Engineer: The target is the lasso peptide biosynthesis B2 protein from Bacillaceae.

Target sequence: MHNVKLFILLNSEAKIRLLEAFFCLGWGRILKALPFAMVSPLLGNQSEETSSQITEKNIHVLKHISESIEIMSRYTPWDSQCLVKAIAGQKMLRRRHMESTLYLGTAKDANDELIAHSWLRSGSYYVTGKAGMRKFTVVATFAMRTNSGKSVGDYHG

Starting minibinder: NDDEDDEGLTPEERLKKRARRRAQRWLRKKIMKRYRAATGEEISDEELDAMITKAELLQYLWNQL

A model of the two together, with the target as the first chain:
Amino acid sequence: MHNVKLFILLNSEAKIRLLEAFFCLGWGRILKALPFAMVSPLLGNQSEETSSQITEKNIHVLKHISESIEIMSRYTPWDSQCLVKAIAGQKMLRRRHMESTLYLGTAKDANDELIAHSWLRSGSYYVTGKAGMRKFTVVATFAMRTNSGKSVGDYHG
Amino acid sequence: NDDEDDEGLTPEERLKKRARRRAQRWLRKKIMKRYRAATGEEISDEELDAMITKAELLQYLWNQL
């Protein structure tokens, strides 16, 4: 009830952004349920990275997207872990014609078992999954570019 | 159950093993076809094995996330 009251008081752009994040997390959860080989073409160009350059205008957009995903991930009825968050962020950025790089990394935990993490970068800003990412070795990158024309990221399906 | 730790594979485990082998053969064929279409050349056995190993690792990490 308190969270519904806070939502109502937000301006319309913030409300729309939070609703968008909720449905984009749902999209990420759907893709997570599919085999990697089926999803990887949808994430962009494998083994590539986008530019690290950013403008002041874009940083505010990136911060808003990051916050919206973090807030709404707590309210989804499905598990919205780091991969789901990264895919959601990528979708939100693509809808705004902003490029991004999605990362998959691996590390060993205290029990010497292999663990994984995923994070998303646009320009010099880490939109999702920044916490703890430096402990992971990058094993895959996916560049989603806006100027590729008929890139893998423009797939319809 | 626990008493079967040193025994051979169960029927369910054997079925899963066959499914994994079939999936790997399918993946090899798919990679070979895509490589040929993109480059006009046949992929080397060493490069194919490396791509299969990476694809399997990525699928494993994907399943954990």

Analyst: The structures here, and every verdict on whether binding rises, falls or holds, are computed rather than measured.

Engineer: I'm thinking about L58M+W62L for the binder. Worth it?

Analyst: Probably not; binding is predicted to fall. In the binder's third helix, Leu58 rests against the target's Phe36, Val139 and Ala140. Trp62 hydrogen-bonds to the backbone of target Lys32 and Leu34 and nestles among Lys32, Phe36, Val39, Leu43 and Leu83. The mutant has no reliable placement. Leucine lacks tryptophan's broad ring and its NH donor, a plausible cause, though the two substitutions aren't separated.

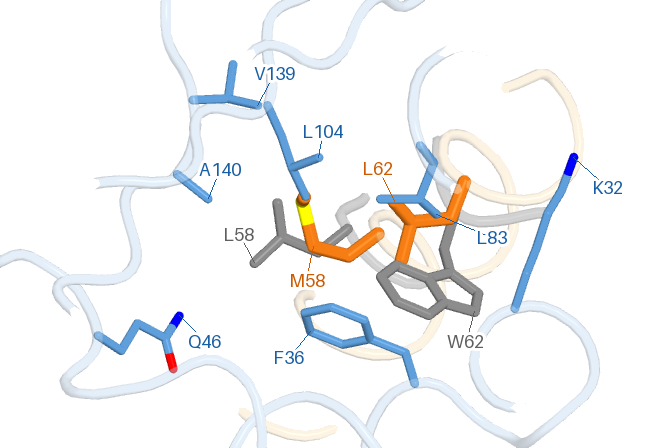
W62L and L58M near target Lys32, Phe36, Leu83 and Val139, with old side chains gray, new ones orange and target residues blue. Only one of the repeated predictions is pictured each time, with dashes for its possible hydrogen bonds; the text counts only contacts that most of the models share.

Engineer: Is N63V expected to be affinity-enhancing or affinity-reducing?

Analyst: Expected to be neither. Binder Asn63 makes no lasting contact, and valine only grazes target Lys32, apparently too little to matter. The starting design remains the baseline.

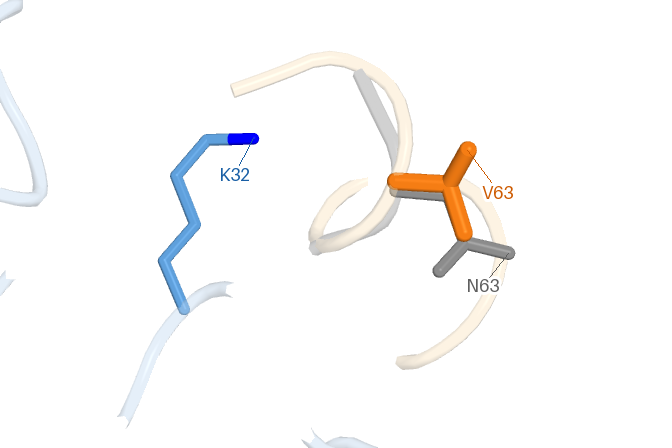
N63V beside target Lys32.

Engineer: Does the L58A+L61I mutant hold on to the target more tightly?

Analyst: Seemingly not; its predicted grip loosens, and its position becomes uncertain. Alanine has little of the reach that binder Leu58 uses to cover target Phe36. Binder Leu61 lies against target Thr106 and Ala116, and isoleucine, branching nearer the backbone, may fit that strand surface less well.

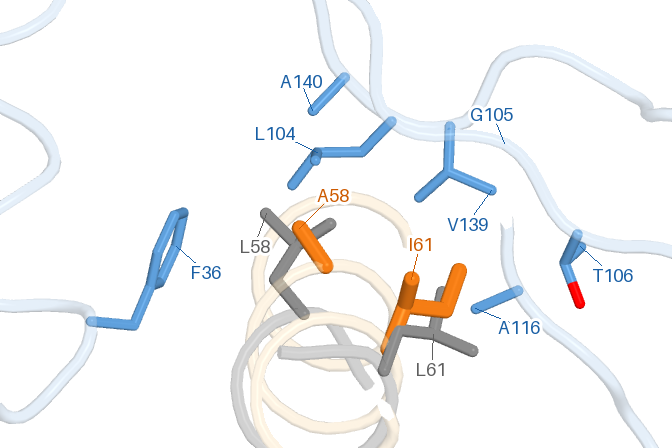
L61I and L58A with target Phe36, Thr106, Ala116 and Val139.

Engineer: Does K54L+L57F+Y60A+L65R favour binding or disfavour it?

Analyst: It's predicted to disfavour it, and no dependable pose emerges. Binder Lys54 and Leu57 only brush the target, but Tyr60 leans on target Leu114, and the terminal Leu65 on target Leu83, Ala116 and His117. Removing a ring and putting a charge on a largely nonpolar patch could both hurt.

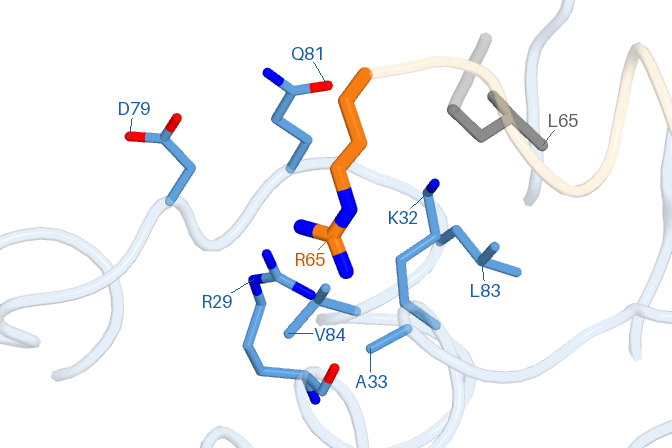
L65R, with the mutant laid onto the earlier design's pose, near target Lys32, Gln81 and Leu83.

Engineer: Would K54Y+L58P+L61F+L65I be worth making?

Analyst: Probably not; weaker binding is predicted, with no settled pose. Besides the peripheral Lys54, this replaces the binder leucines that meet target Phe36, Ala116 and Leu83. Proline tends to break a helix, and phenylalanine and isoleucine change the packing shape, but no single culprit can be identified.

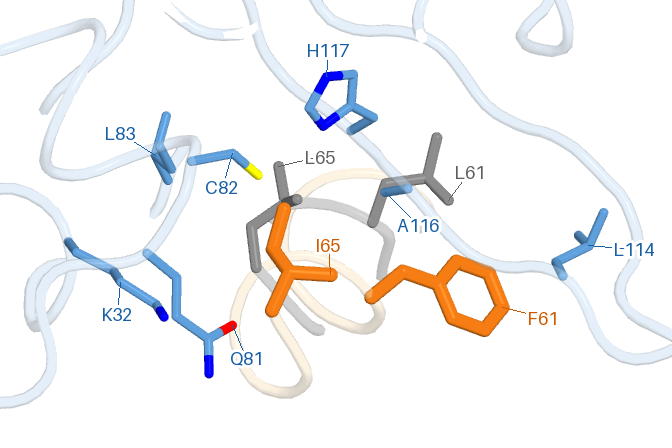
L65I and L61F near target Leu83, Leu114, Ala116 and His117.

Engineer: Should I expect Q24F+R34E to enhance affinity or reduce it?

Analyst: It's expected to enhance it. Both sit in the binder's first helix, where neither Gln24 nor Arg34 has a steady contact. Phe24 now packs against target Val139, while Glu34 stays free of the target. The pose shifts too: binder Arg20, Ala23 and Trp26 pick up target Val139, Thr137 and Lys108, respectively. Binder Tyr60 leaves target Leu114, and binder Leu61 leaves target Thr106.

A nonpolar ring on an exposed valine may help seat the first helix, though Glu34 could also contribute. This mutant becomes the baseline.

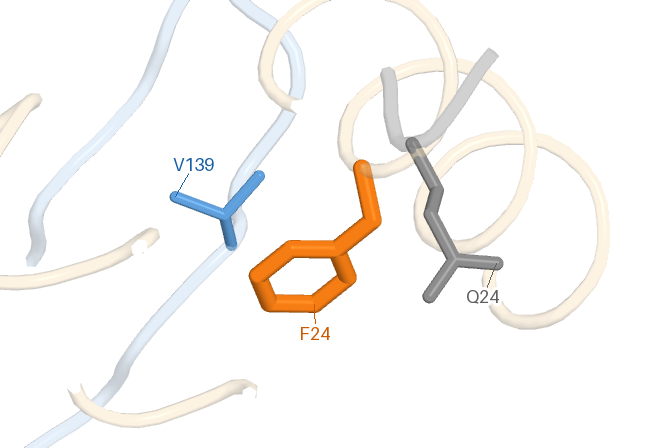
Q24F beside target Val139, with the old binder laid onto the new pose.

Engineer: Does F24Y+Y60W+L61V+W62M give a tighter hold?

Analyst: Seemingly not; the modelled grip loosens sharply, and the binder can't be placed with confidence. Binder Tyr60 has no steady contact in this baseline, but the others do. Tyrosine adds a hydroxyl to the ring on target Val139, valine shortens the reach to target Leu104 and Ala116, and methionine gives up Trp62's ring and its NH. The damage may be shared.

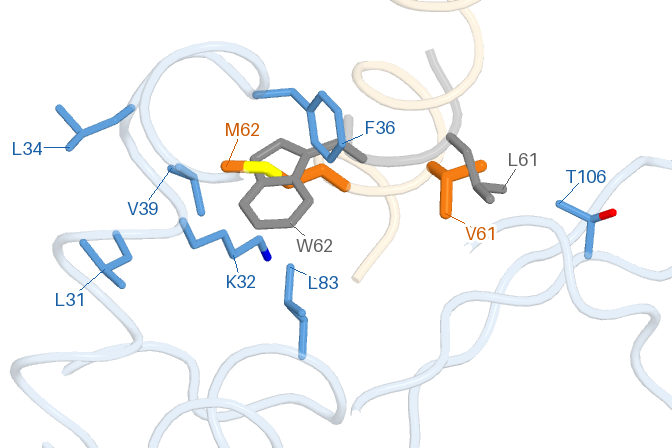
W62M and L61V near target Lys32, Phe36, Leu83 and Thr106.

Engineer: Is binding favoured or disfavoured by Q59F+L61Q+W62Y+Q64I?

Analyst: Strongly disfavoured in the prediction, with no trustworthy pose. Binder Gln59 lies against target Pro35 and Phe36 and hydrogen-bonds to the latter's backbone, which a phenylalanine side chain cannot do. Glutamine at 61 brings polarity to a nonpolar contact, and tyrosine at 62 differs from tryptophan in size and donor position. Binder Gln64 only skims target Ala116, so it probably matters less.

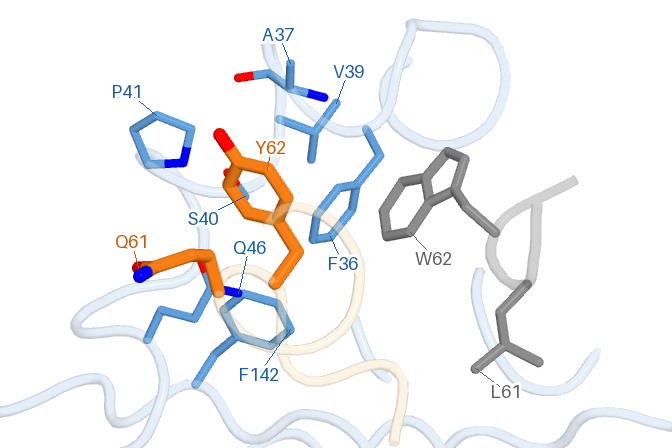
W62Y and L61Q, with the mutant laid onto the earlier design's pose, near target Phe36, Val39 and Gln46.

Engineer: I'm considering K30G+L58W+Q59M+Y60H. Worth it?

Analyst: Probably not; a large drop in binding is predicted, and the pose is unresolved. Binder Lys30 forms a salt bridge with target Glu113 and rests on Leu114. Glycine can do neither and tends to destabilize helices. Tryptophan at 58 may crowd target Phe36, and methionine lacks Gln59's amide. Position 60 has no steady contact to lose.

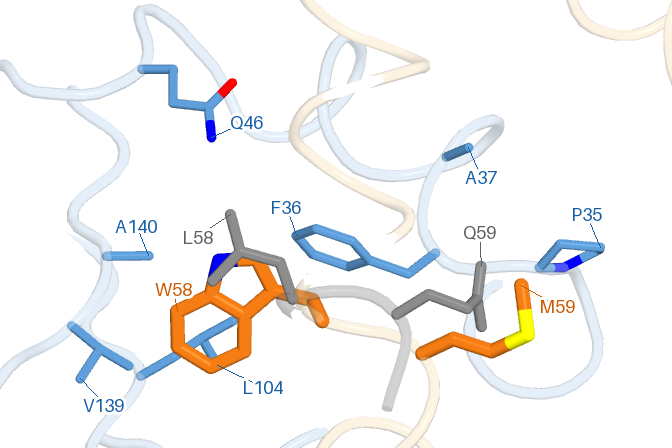
L58W and Q59M near target Pro35, Phe36, Val139 and Ala140.

Engineer: Is E56D expected to raise affinity or lower it?

Analyst: Expected to raise it, and by a lot. Position 56 is in the binder's third helix, and neither glutamate nor the shorter aspartate makes steady contact with the target. The gain belongs to this substitution alone, but the contacts don't explain it. Asp56 joins the baseline.

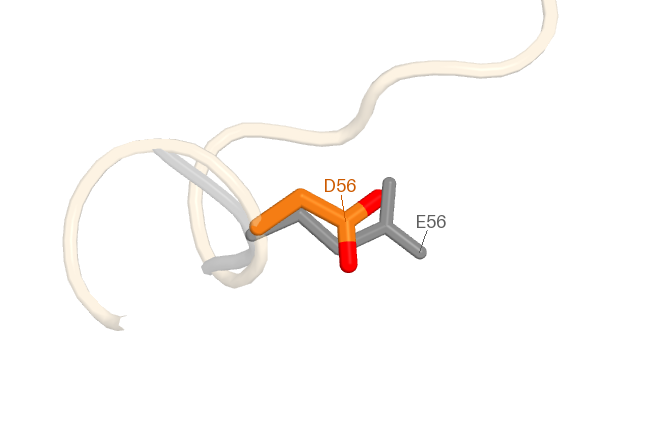
E56D, with no target residue close enough to be drawn.

Engineer: Does the I31V+S44D mutant cling more tightly?

Analyst: Seemingly not; its predicted grip stays similar. Binder position 31, in the first helix, and 44, in a loop, have no stable target contact before or after, which fits the lack of effect. Neither substitution is kept.

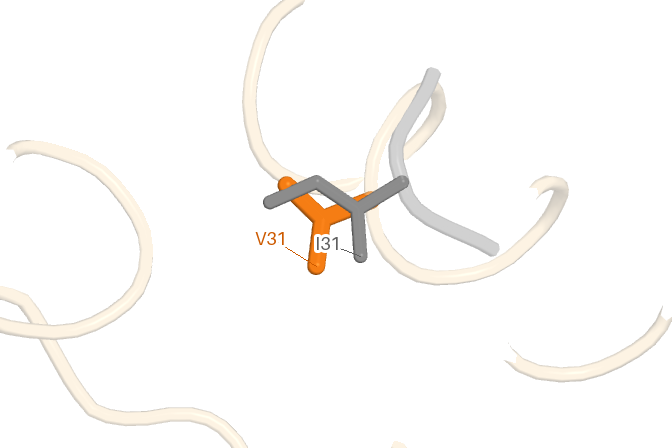
I31V, with no target residue near enough to show.

Engineer: Which way does E7A+K16E+A23L+E42D push binding?

Analyst: Heavily against it, by prediction, and no clear pose remains. Of these binder residues only Ala23 steadily touches the target, at Thr137. Leucine may be too bulky for that close approach, although the other substitutions, including the charge reversal at 16, can't be excluded.

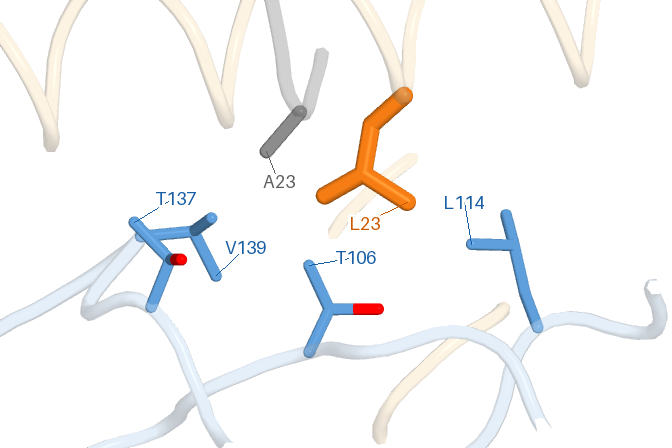
A23L among target Thr106, Leu114, Thr137 and Val139.

Engineer: What about W62F+L65K? Worth trying?

Analyst: Probably not; binding is predicted to fall steeply. Binder Phe62 keeps a backbone hydrogen bond to target Lys32 and much of the packing, but loses the bond to Leu34 and the contact with Leu43. Binder Leu65 has a backbone hydrogen bond to target Lys32 and packs against Leu83, Ala116, His117 and Ser118; lysine trades all that for Gln81. Binder Leu61 also swaps target Ala116 for Val139.

The smaller ring seems to underfill its site, while the charged residue apparently avoids the nonpolar patch. Their shares of the loss are unknown.

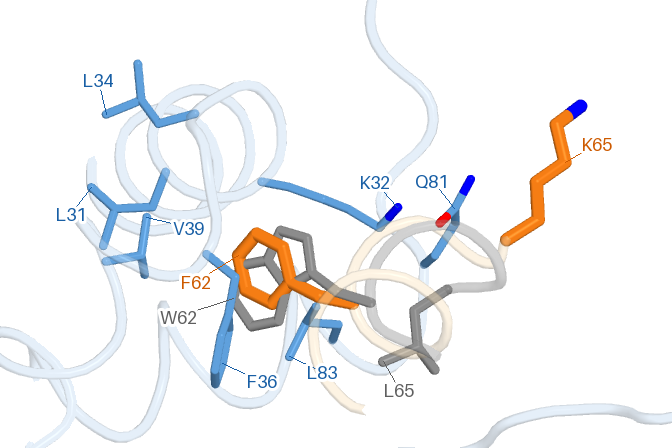
W62F and L65K near target Lys32, Leu34, Phe36, Gln81 and Leu83.

Engineer: Would F24M+L58S be affinity-enhancing or affinity-reducing?

Analyst: Expected to be strongly reducing, with no convincing placement. A flexible chain replaces the binder's ring on target Val139, and small, polar serine replaces the leucine on target Phe36. That plausibly weakens the nonpolar footing of both helices at once.

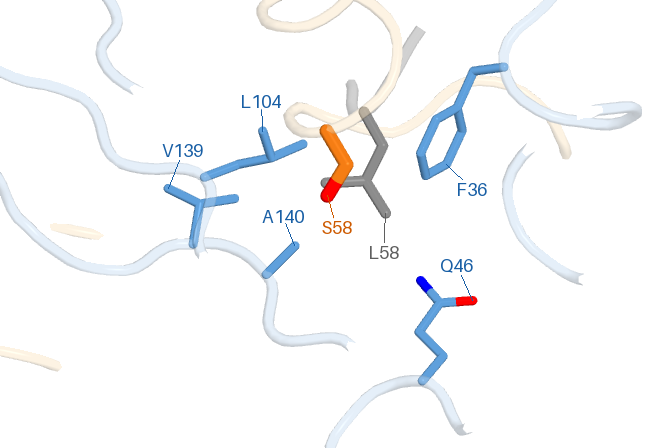
L58S near target Phe36, Leu104, Val139 and Ala140.

Engineer: Does F24R+W26A+L27H+L58M hold the target more firmly?

Analyst: Seemingly not; the computed grip is far looser. In the baseline, binder Phe24, Trp26 and Leu27 cover target Val139, Ala107 with Lys108, and Leu114, respectively. None of their replacements keeps a steady contact. Binder Arg20 and Ala23 also let go, and Lys30 loses its salt bridge.

The third helix actually gains contacts: Met58 keeps target Phe36 and adds Leu104 and Val139, while binder Leu61 and Trp62 reach target Thr106 and Leu104. That suggests the loss comes from the first helix, and that Met58 may not be the main problem in L58M+W62L either.

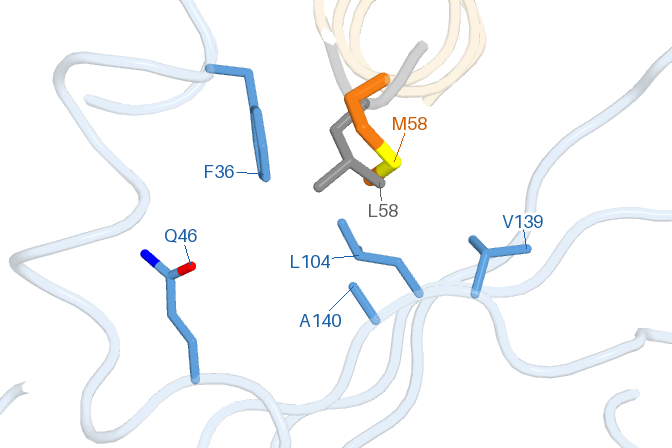
L58M near target Phe36, Leu104, Val139 and Ala140.

Engineer: Does E7A+P11E+R28K+L57M favour binding or work against it?

Analyst: It's predicted to favour it. Binder position 7 is in a loop, 11 and 28 are in the first helix, and 57 is in the third. None steadily touches the target before or after. Binder Leu61 gains a contact with target Gly105, but that hardly explains the result or singles out a substitution. All four are kept.

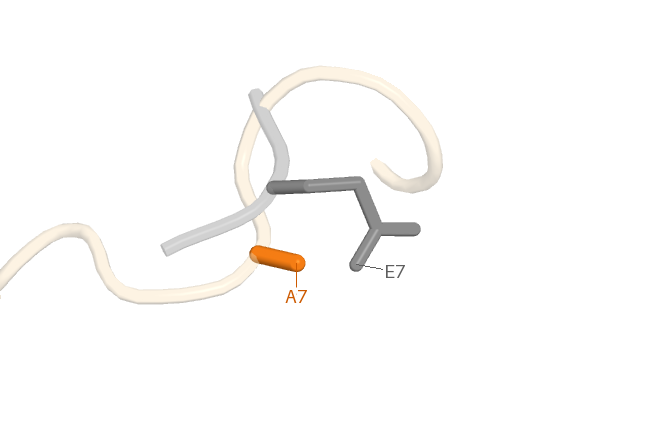
E7A, with no target residue within drawing range.

Engineer: Which design comes out best overall?

Analyst: That one, carrying E7A+P11E+Q24F+R28K+R34E+E56D+L57M. It has a confidently modelled interface and is predicted to bind far better than the start.

Final sequence: NDDEDDAGLTEEERLKKRARRRAFRWLKKKIMKEYRAATGEEISDEELDAMITKADMLQYLWNQL

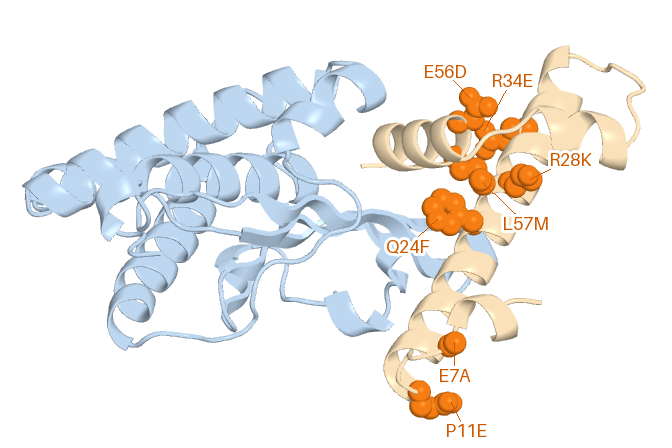
The final complex, with the target pale blue, the binder pale orange and side chains that differ from the start as orange spheres.

Engineer: So what does this target want from a binder?

Analyst: The predictions favour two helices with closely fitted, mostly nonpolar contacts. On the binder's third helix, they favour tryptophan at 62, which hydrogen-bonds to the target backbone and fills the site around Phe36, Val39, Leu43 and Leu83. Around it belong leucine at 58 and hydrogen-bonding glutamine at 59, both on target Phe36, leucine at 61 on target Leu104 and Ala116, and leucine at 65 on target Leu83 and His117.

On the first helix, they favour Phe24 and Arg20 against target Val139, small Ala23 against Thr137, Trp26 against Ala107 and Lys108, Leu27 against Leu114, and positive Lys30 paired with Glu113. Away from the contacts, they prefer aspartate to glutamate at 56, for unexplained reasons.

Most substitutions come in groups, so these preferences are largely inferred. The predictions argue against replacing Trp62, putting charged or polar side chains on the nonpolar contacts, adding bulk at 23, or placing proline or glycine in the contacting helices.